The starting design was a 94-residue helical minibinder that lay against its target, a DUF7344 domain-containing protein from Halobacteria, mainly through its fourth and fifth helices.

Target sequence: MLDSSTLFDLLGERNRRRLLLLLCEEESVTVPDGLRTRGATAREDSGALGANPEDERGSDQLTLRLRHCHLPKLEEEGLVRWDREAGTVTRGPRFASVEPALELIAANPEKFPGDLL

Starting binder: SQRERDMAAYEEFKRRFLEAPYDGAVKLFAEFFGVSERELRERASAPELAAFMLLMAIAAGMMLEEGMTLKQVKERIQELTEKFFKIAERFRRR

Backbone model:
């Protein structure tokens, strides 16, 4: 069982919350592309012209933090399963413990501060 | 000022809440936000409740920082608590 201090640190970081929120809706998330598209407030205004350098640079930084910090922490606590070769993330065996609270946030976005989402 | 009093009350709650063992944390949460401790324990499993309370404590701090009064925050958390119970019940039926 997750202790409160570990959960607070885990859920206090925005990219970890965003990944977990996506996993409420998606069976799997491709990292970083799936998280970049939905979790980052990336402006999709440039999508037709292809990737711009800012998007690629942001993706590289996000990828590094996900692989070296966020995904290891989430995997260790059983919240996600991470297939490092495929680059995909799925719900872990303990995901159900956070799922109702995450669904509350996802279903009521107007009731929460923007920084929480 | 009232804002300073609101923030001080929240910070004291947060400190005590994070230091408390689970049973104490539930009591502190219920007392601070004015929600039923009995319902919290009966209408959600302990792991679900722990995650909910932590996310609500984080959210409450952000709501205060965005300018909501503590009274408004407490009312929002009370509303969200009832919504949480309904969601937790639906997940148990699956």
């Amino acid at each position: 069982m997750l202790d409160s201090s570990t959960l607070f640190d885990l859920l206090g970081e925005r990219n970890r919350r965003r990944l977990l929120l996506l996993l409420c809706e998606e069976e799997s998330v491709t990292v970083p592309d799936g998280l970049r598209t939905r979790g980052a407030t990336a402006r999709e205004d440039s999508g037709a012209l292809g990737a711009n350098p800012e998007d690629e640079r942001g993706s590289d930084q996000l990828t590094l933090r996900l692989r070296h910090c966020h995904l290891p922490k989430l995997e260790e606590e059983g919240l996600v399963r991470w297939d490092r070769e495929a680059g995909t993330v799925t719900r872990g065996p303990r995901f159900a413990s956070v799922e109702p609270a995450l669904e509350l946030i996802a279903a009521n976005p107007e009731k929460f501060p923007g920084d929480l989402l | 000022s009232q804002r300073e009093r609101d923030m001080a009350a929240y910070e004291e709650f947060k400190r005590r809440f994070l230091e408390a063992p689970y049973d104490g944390a539930v009591k502190l949460f219920a007392e601070f936000f004015g929600v039923s401790e009995r319902e919290l324990r009966e209408r959600a499993s302990a792991p679900e409740l722990a995650a909910f309370m932590l996310l609500m404590a984080i959210a409450a701090g952000m709501m205060l920082e965005e300018g909501m009064t503590l009274k408004q925050v407490k009312e929002r958390i009370q509303e969200l608590t009832e919504k949480f119970f309904k969601i937790a019940e639906r997940f148990r039926r699956r």

Binder helix 4 ran across a largely hydrophobic surface that included target L7, F8, L11, L104 and F112. Helix 5 followed the target from E99 to K111, with a salt bridge between binder E79 and target K111. All structures and binding outcomes here were computed predictions, not experimental measurements. Each step changed one binder residue in the baseline, the best design up to that point.

L80K was strongly disfavored by the calculation. The leucine, on helix 5, had packed against target L104, K111 and F112, whereas the lysine variant could not be placed reliably on the target. Burying a positive charge among nonpolar groups and beside another lysine was probably too costly.

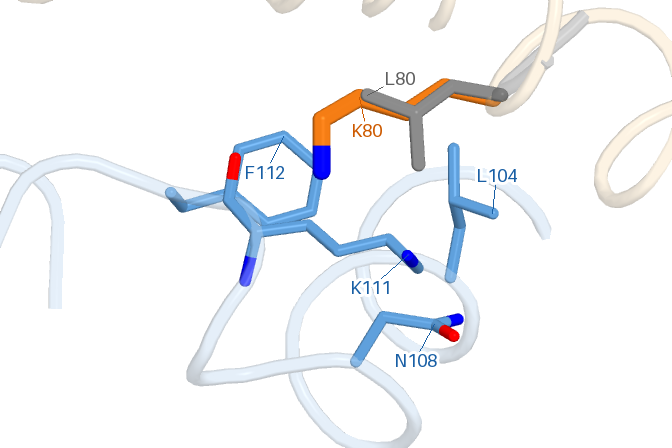
L80K laid onto the earlier design's pose near target L104, N108, K111 and F112, with the old side chain gray, the new one orange and target residues blue. Each close-up shows one of several predicted models, with close polar atoms joined by dashes; some don't hold up in repeat predictions, and the text doesn't count them.

A88V was predicted to improve binding. The alanine on helix 5 had only grazed target P100, but valine packed against it. Its two extra methyl groups plausibly filled spare room beside the nonpolar proline ring. The baseline carried V88 from then on.

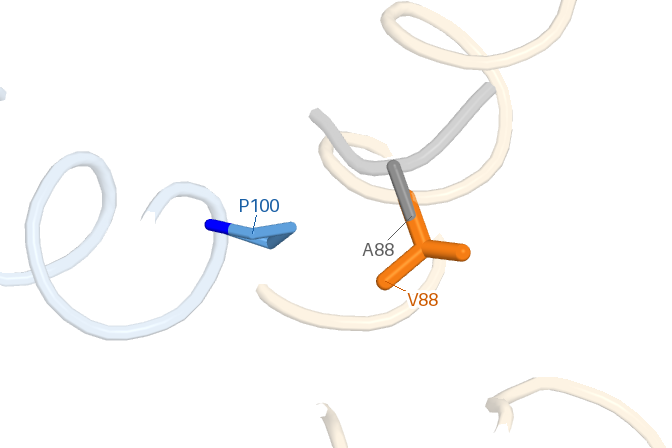
A88V beside target P100.

Y22F left predicted binding essentially unchanged, and was not kept. Both rings rested against target S4 from binder helix 2, which suggested that the tyrosine hydroxyl contributed little.

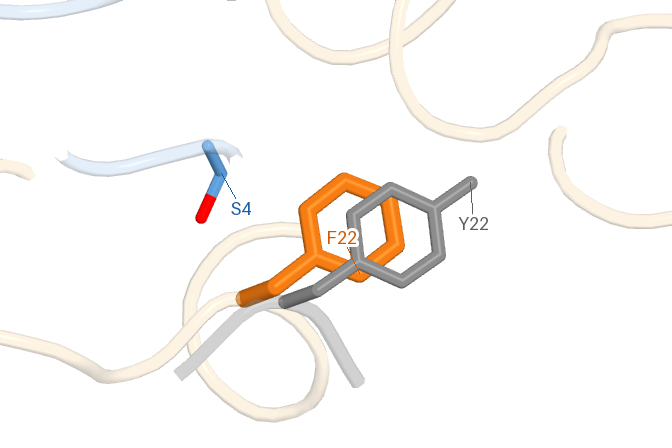
Y22F beside target S4.

F84Y was predicted to weaken binding. Tyrosine on helix 5 still met target P100 and A101, as phenylalanine had, but binder E48 lost its contact with P100 and packing shifted around target S4, L7 and F8. The added hydroxyl may have been too bulky or too polar for this nonpolar site.

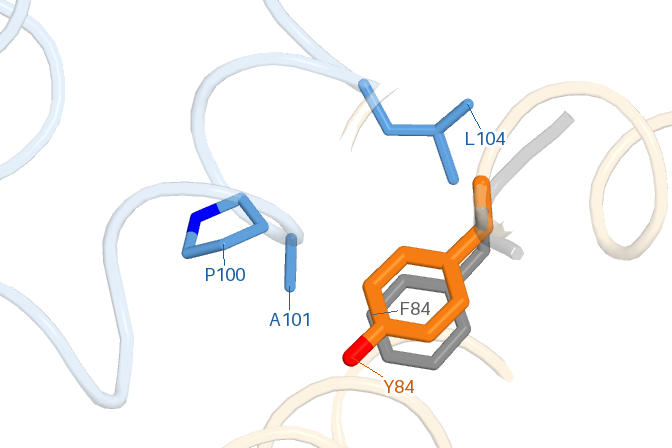
F84Y with target P100, A101 and L104.

The calculation disfavored P21S. Neither proline nor serine at this loop position made steady contact with the target, and the loss of packing between binder E79 and target K111 offered no clear explanation. Proline restricts the backbone, so it may have helped hold the binder's shape.

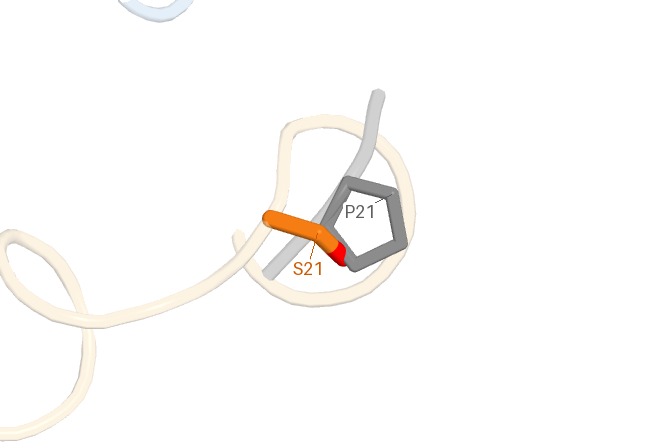
P21S, with no target residue close enough to be drawn.

R76D made no appreciable difference to predicted binding. Arginine on helix 5 had packed against target K111 and hydrogen-bonded to its backbone, while aspartate formed a salt bridge with that lysine. Binder K83 gained a hydrogen bond to target N108, but E79 and L80 stopped packing on K111, and I58 on target L116. Gains and losses apparently balanced, and R76 stayed.

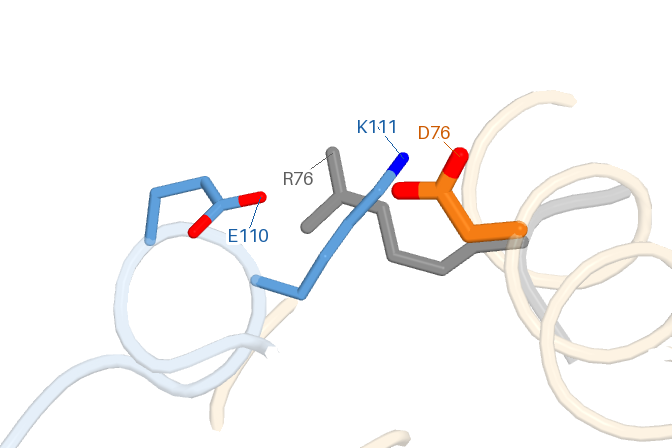
R76D near target E110 and K111.

E48D was predicted to impair binding. Glutamate on helix 4 had lain against target S97 and P100, whereas aspartate only brushed these and A96. Some binder contacts with target S4 and F8 also disappeared. With the charge unchanged, the likely problem was a side chain one methylene too short.

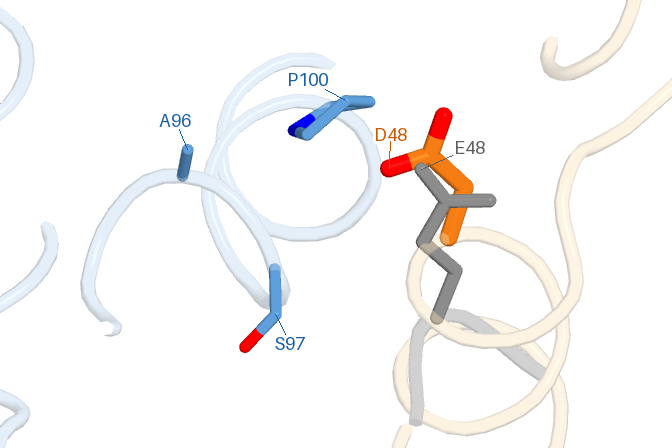
E48D near target A96, S97 and P100.

A59Q was predicted to weaken binding sharply. Glutamine touched target F112 just as alanine had, while contacts rearranged around target S4, L7 and F8. A long polar side chain probably fitted poorly where helix 4 came close to the aromatic ring.

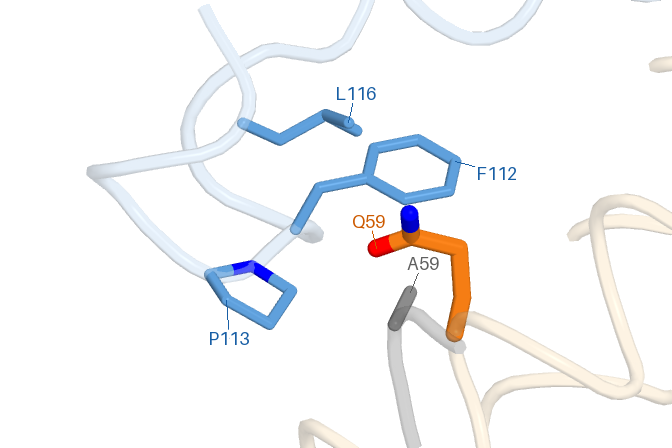
A59Q with target F112, P113 and L116.

E48Y was disfavored by the calculation. Tyrosine kept the glutamate's contacts with target S97 and P100, and binder L54 and I58 gained packing, but F17, Y22 and A50 lost theirs on target F8 or S4. Together with E48D, this suggested that glutamate's combination of reach and flexibility suited the site better than a shorter acid or a bulky ring.

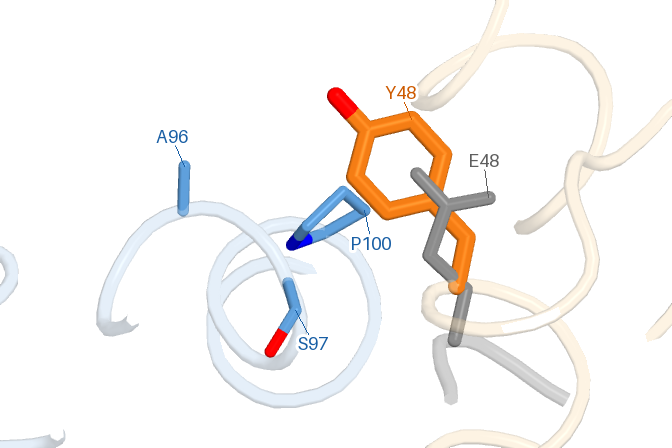
E48Y near target A96, S97 and P100.

For F84W, the prediction was that binding would be greatly impaired. Tryptophan stayed on target P100 but met L104 in place of A101, and binder E48 again lost P100. Both enlargements of F84 had now fared poorly, the larger one more so, consistent with a space that phenylalanine already filled.

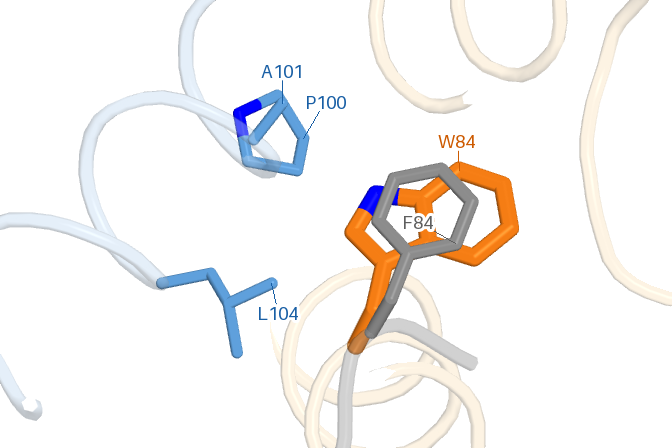
F84W with target P100, A101 and L104.

The calculation strongly disfavored F91R. Phenylalanine on helix 5 had covered target E99, P100 and E103. Arginine still packed on the first two and formed salt bridges with both glutamates. Exposed ion pairs compete with water, and these apparently could not replace a flat ring lying over the proline and the glutamates' carbon chains.

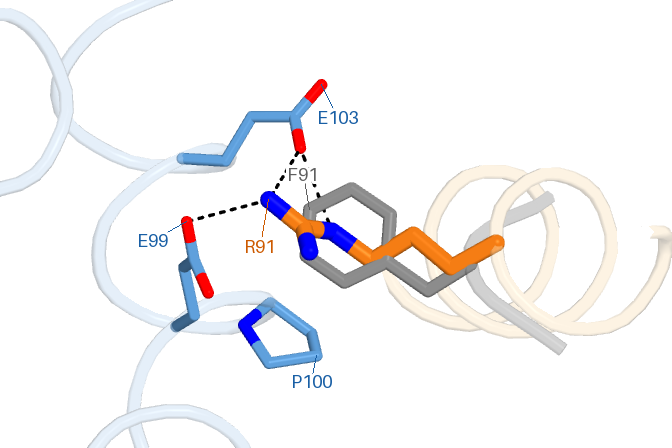
F91R with target E99, P100 and E103.

R90E was predicted to weaken binding. Arginine on helix 5 had been only just in touch with target E103, and glutamate had no steady partner. Binder F17 and A50 also lost contacts. Because electrostatic forces act at a distance, the charge reversal may have turned attraction to E103 into repulsion.

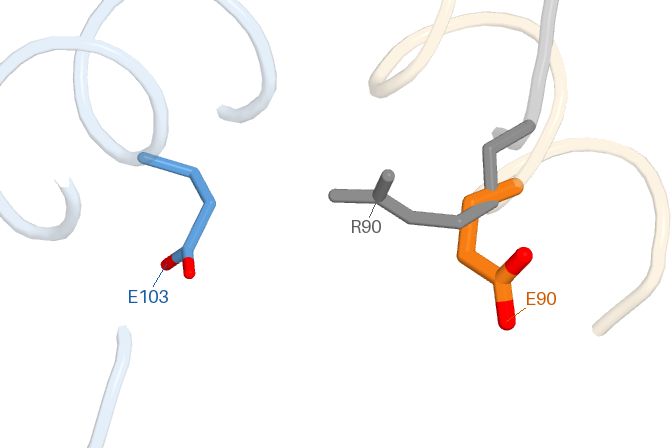
R90E near target E103.

Y22R was also disfavored by the calculation. Tyrosine had packed on target S4, which arginine scarcely reached. Since phenylalanine had been tolerated, the aromatic ring seemed to be the useful feature at this position.

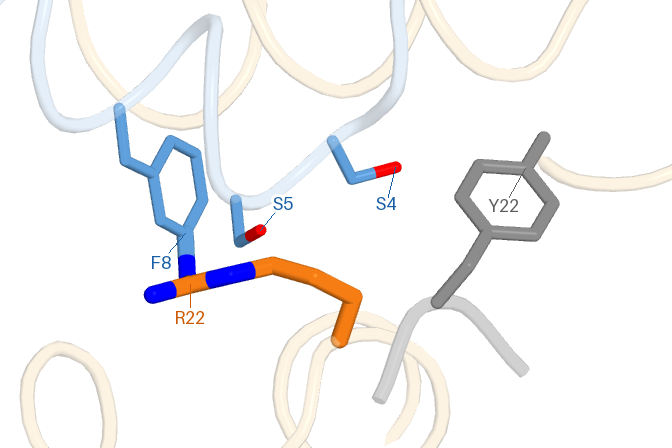
Y22R near target S4, S5 and F8.

I58D was predicted to impair binding. Isoleucine on helix 4 had packed against target L116, and aspartate largely gave up that contact. Beside target K111, binder K83 took over packing from E79. A short, charged group was presumably a poor partner for the leucine.

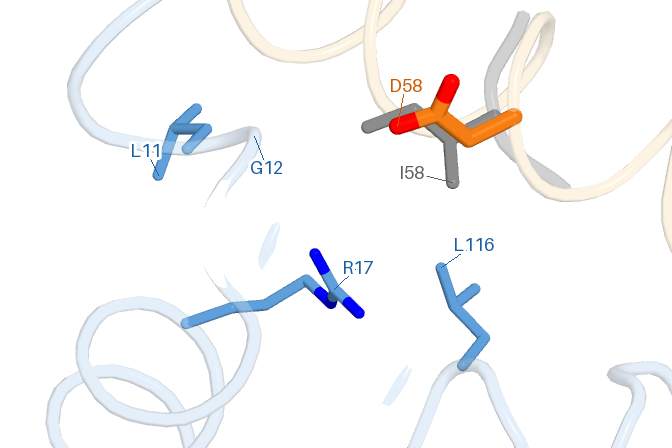
I58D among target L11, G12, R17 and L116.

L54A was predicted to strengthen binding, and joined V88 in the baseline. In the preceding baseline, this helix 4 leucine had packed on target F8 and L11, whereas alanine met L7. Neighboring contacts reorganized: binder K14 reached F8, F17 moved from F8 to S4, Y22 moved from S4 to L2, and A50 left S4. Removing bulk may have let the target's N-terminal segment settle more comfortably against the binder.

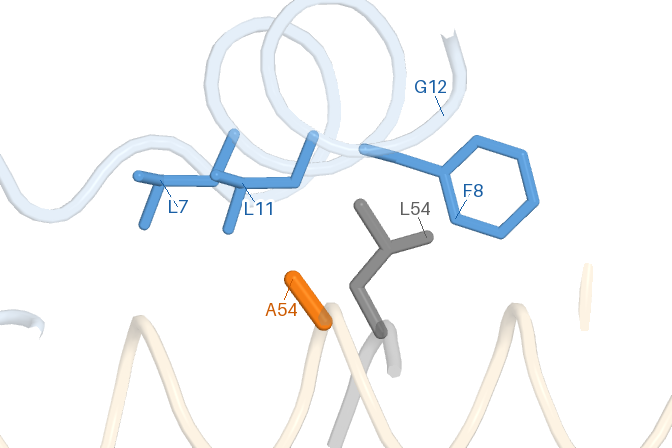
L54A with target L7, F8, L11 and G12.

E66I was about neutral in the calculation and was not adopted. Both side chains packed on target P113 from helix 4, although the variant lost packing between binder M63 and target F112, and between binder E79 and target K111. Extra hydrophobicity here brought no evident benefit.

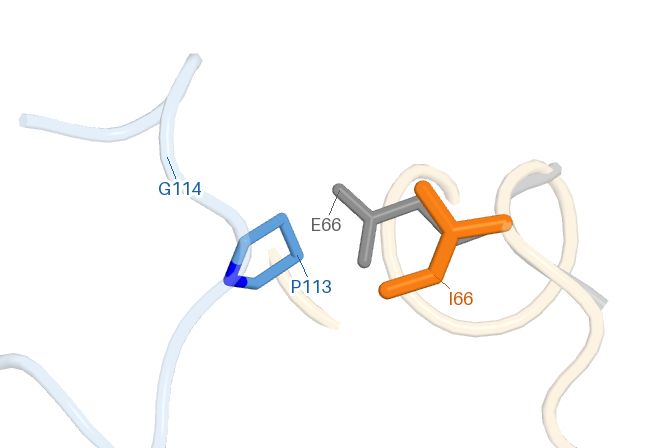
E66I beside target P113 and G114.

L80M was predicted to leave binding much as it was, so leucine remained. Methionine preserved the contacts with target L104, K111 and F112 and added N108, while binder L55 lost target L11. Set beside L80K, this suggested that the site accepted a flexible side chain provided it was nonpolar.

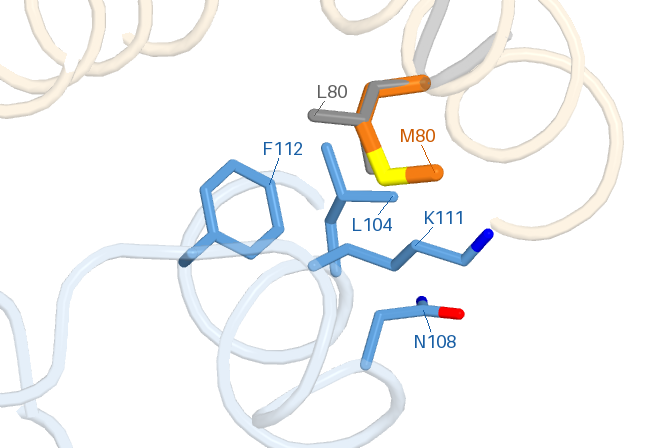
L80M with target L104, N108, K111 and F112.

The best design overall was A88V+L54A. It had a confidently modelled interface and was predicted to bind far better than the starting design.

Final binder: SQRERDMAAYEEFKRRFLEAPYDGAVKLFAEFFGVSERELRERASAPELAAFMALMAIAAGMMLEEGMTLKQVKERIQELTEKFFKIVERFRRR

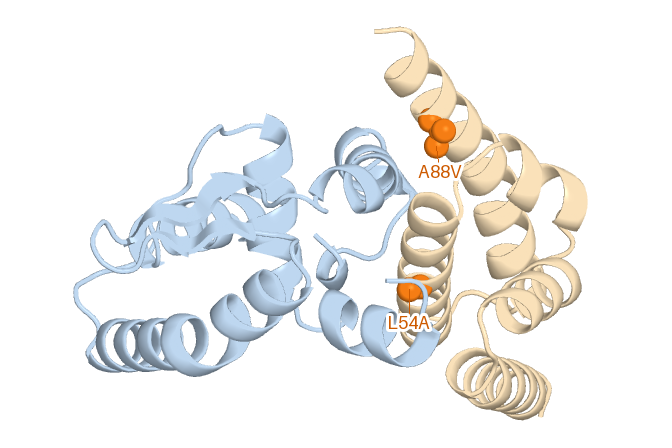
The whole final complex, with the target pale blue, the binder pale orange and the side chains that differ from the start as orange spheres.

Taken together, the predictions favored a closely fitted, mostly nonpolar interface carried by binder helices 4 and 5. Around target P100, they favored phenylalanine at binder positions 84 and 91, valine at 88 and glutamate at 48. Against target L104 and F112, leucine or methionine served at 80, with a small alanine at 59 facing F112. Toward the target's N-terminus, the preference was for alanine at 54, isoleucine at 58, which ended up on target F8, L11 and G12, and an aromatic ring at 22. Binder F52, L55, M56, M62, M63 and I87 supplied further packing but were never varied.

Binder positions 66 and 76 tolerated the changes tried, while P21 and R90 appeared worth retaining despite little or no direct contact. The predictions argued against putting charge in place of the packing residues at 22, 58, 80 and 91, even where salt bridges resulted, against an acid at 90, and against enlarging 59 or 84. Size had to be matched site by site, since the calculation favored more bulk at 88 and less at 54.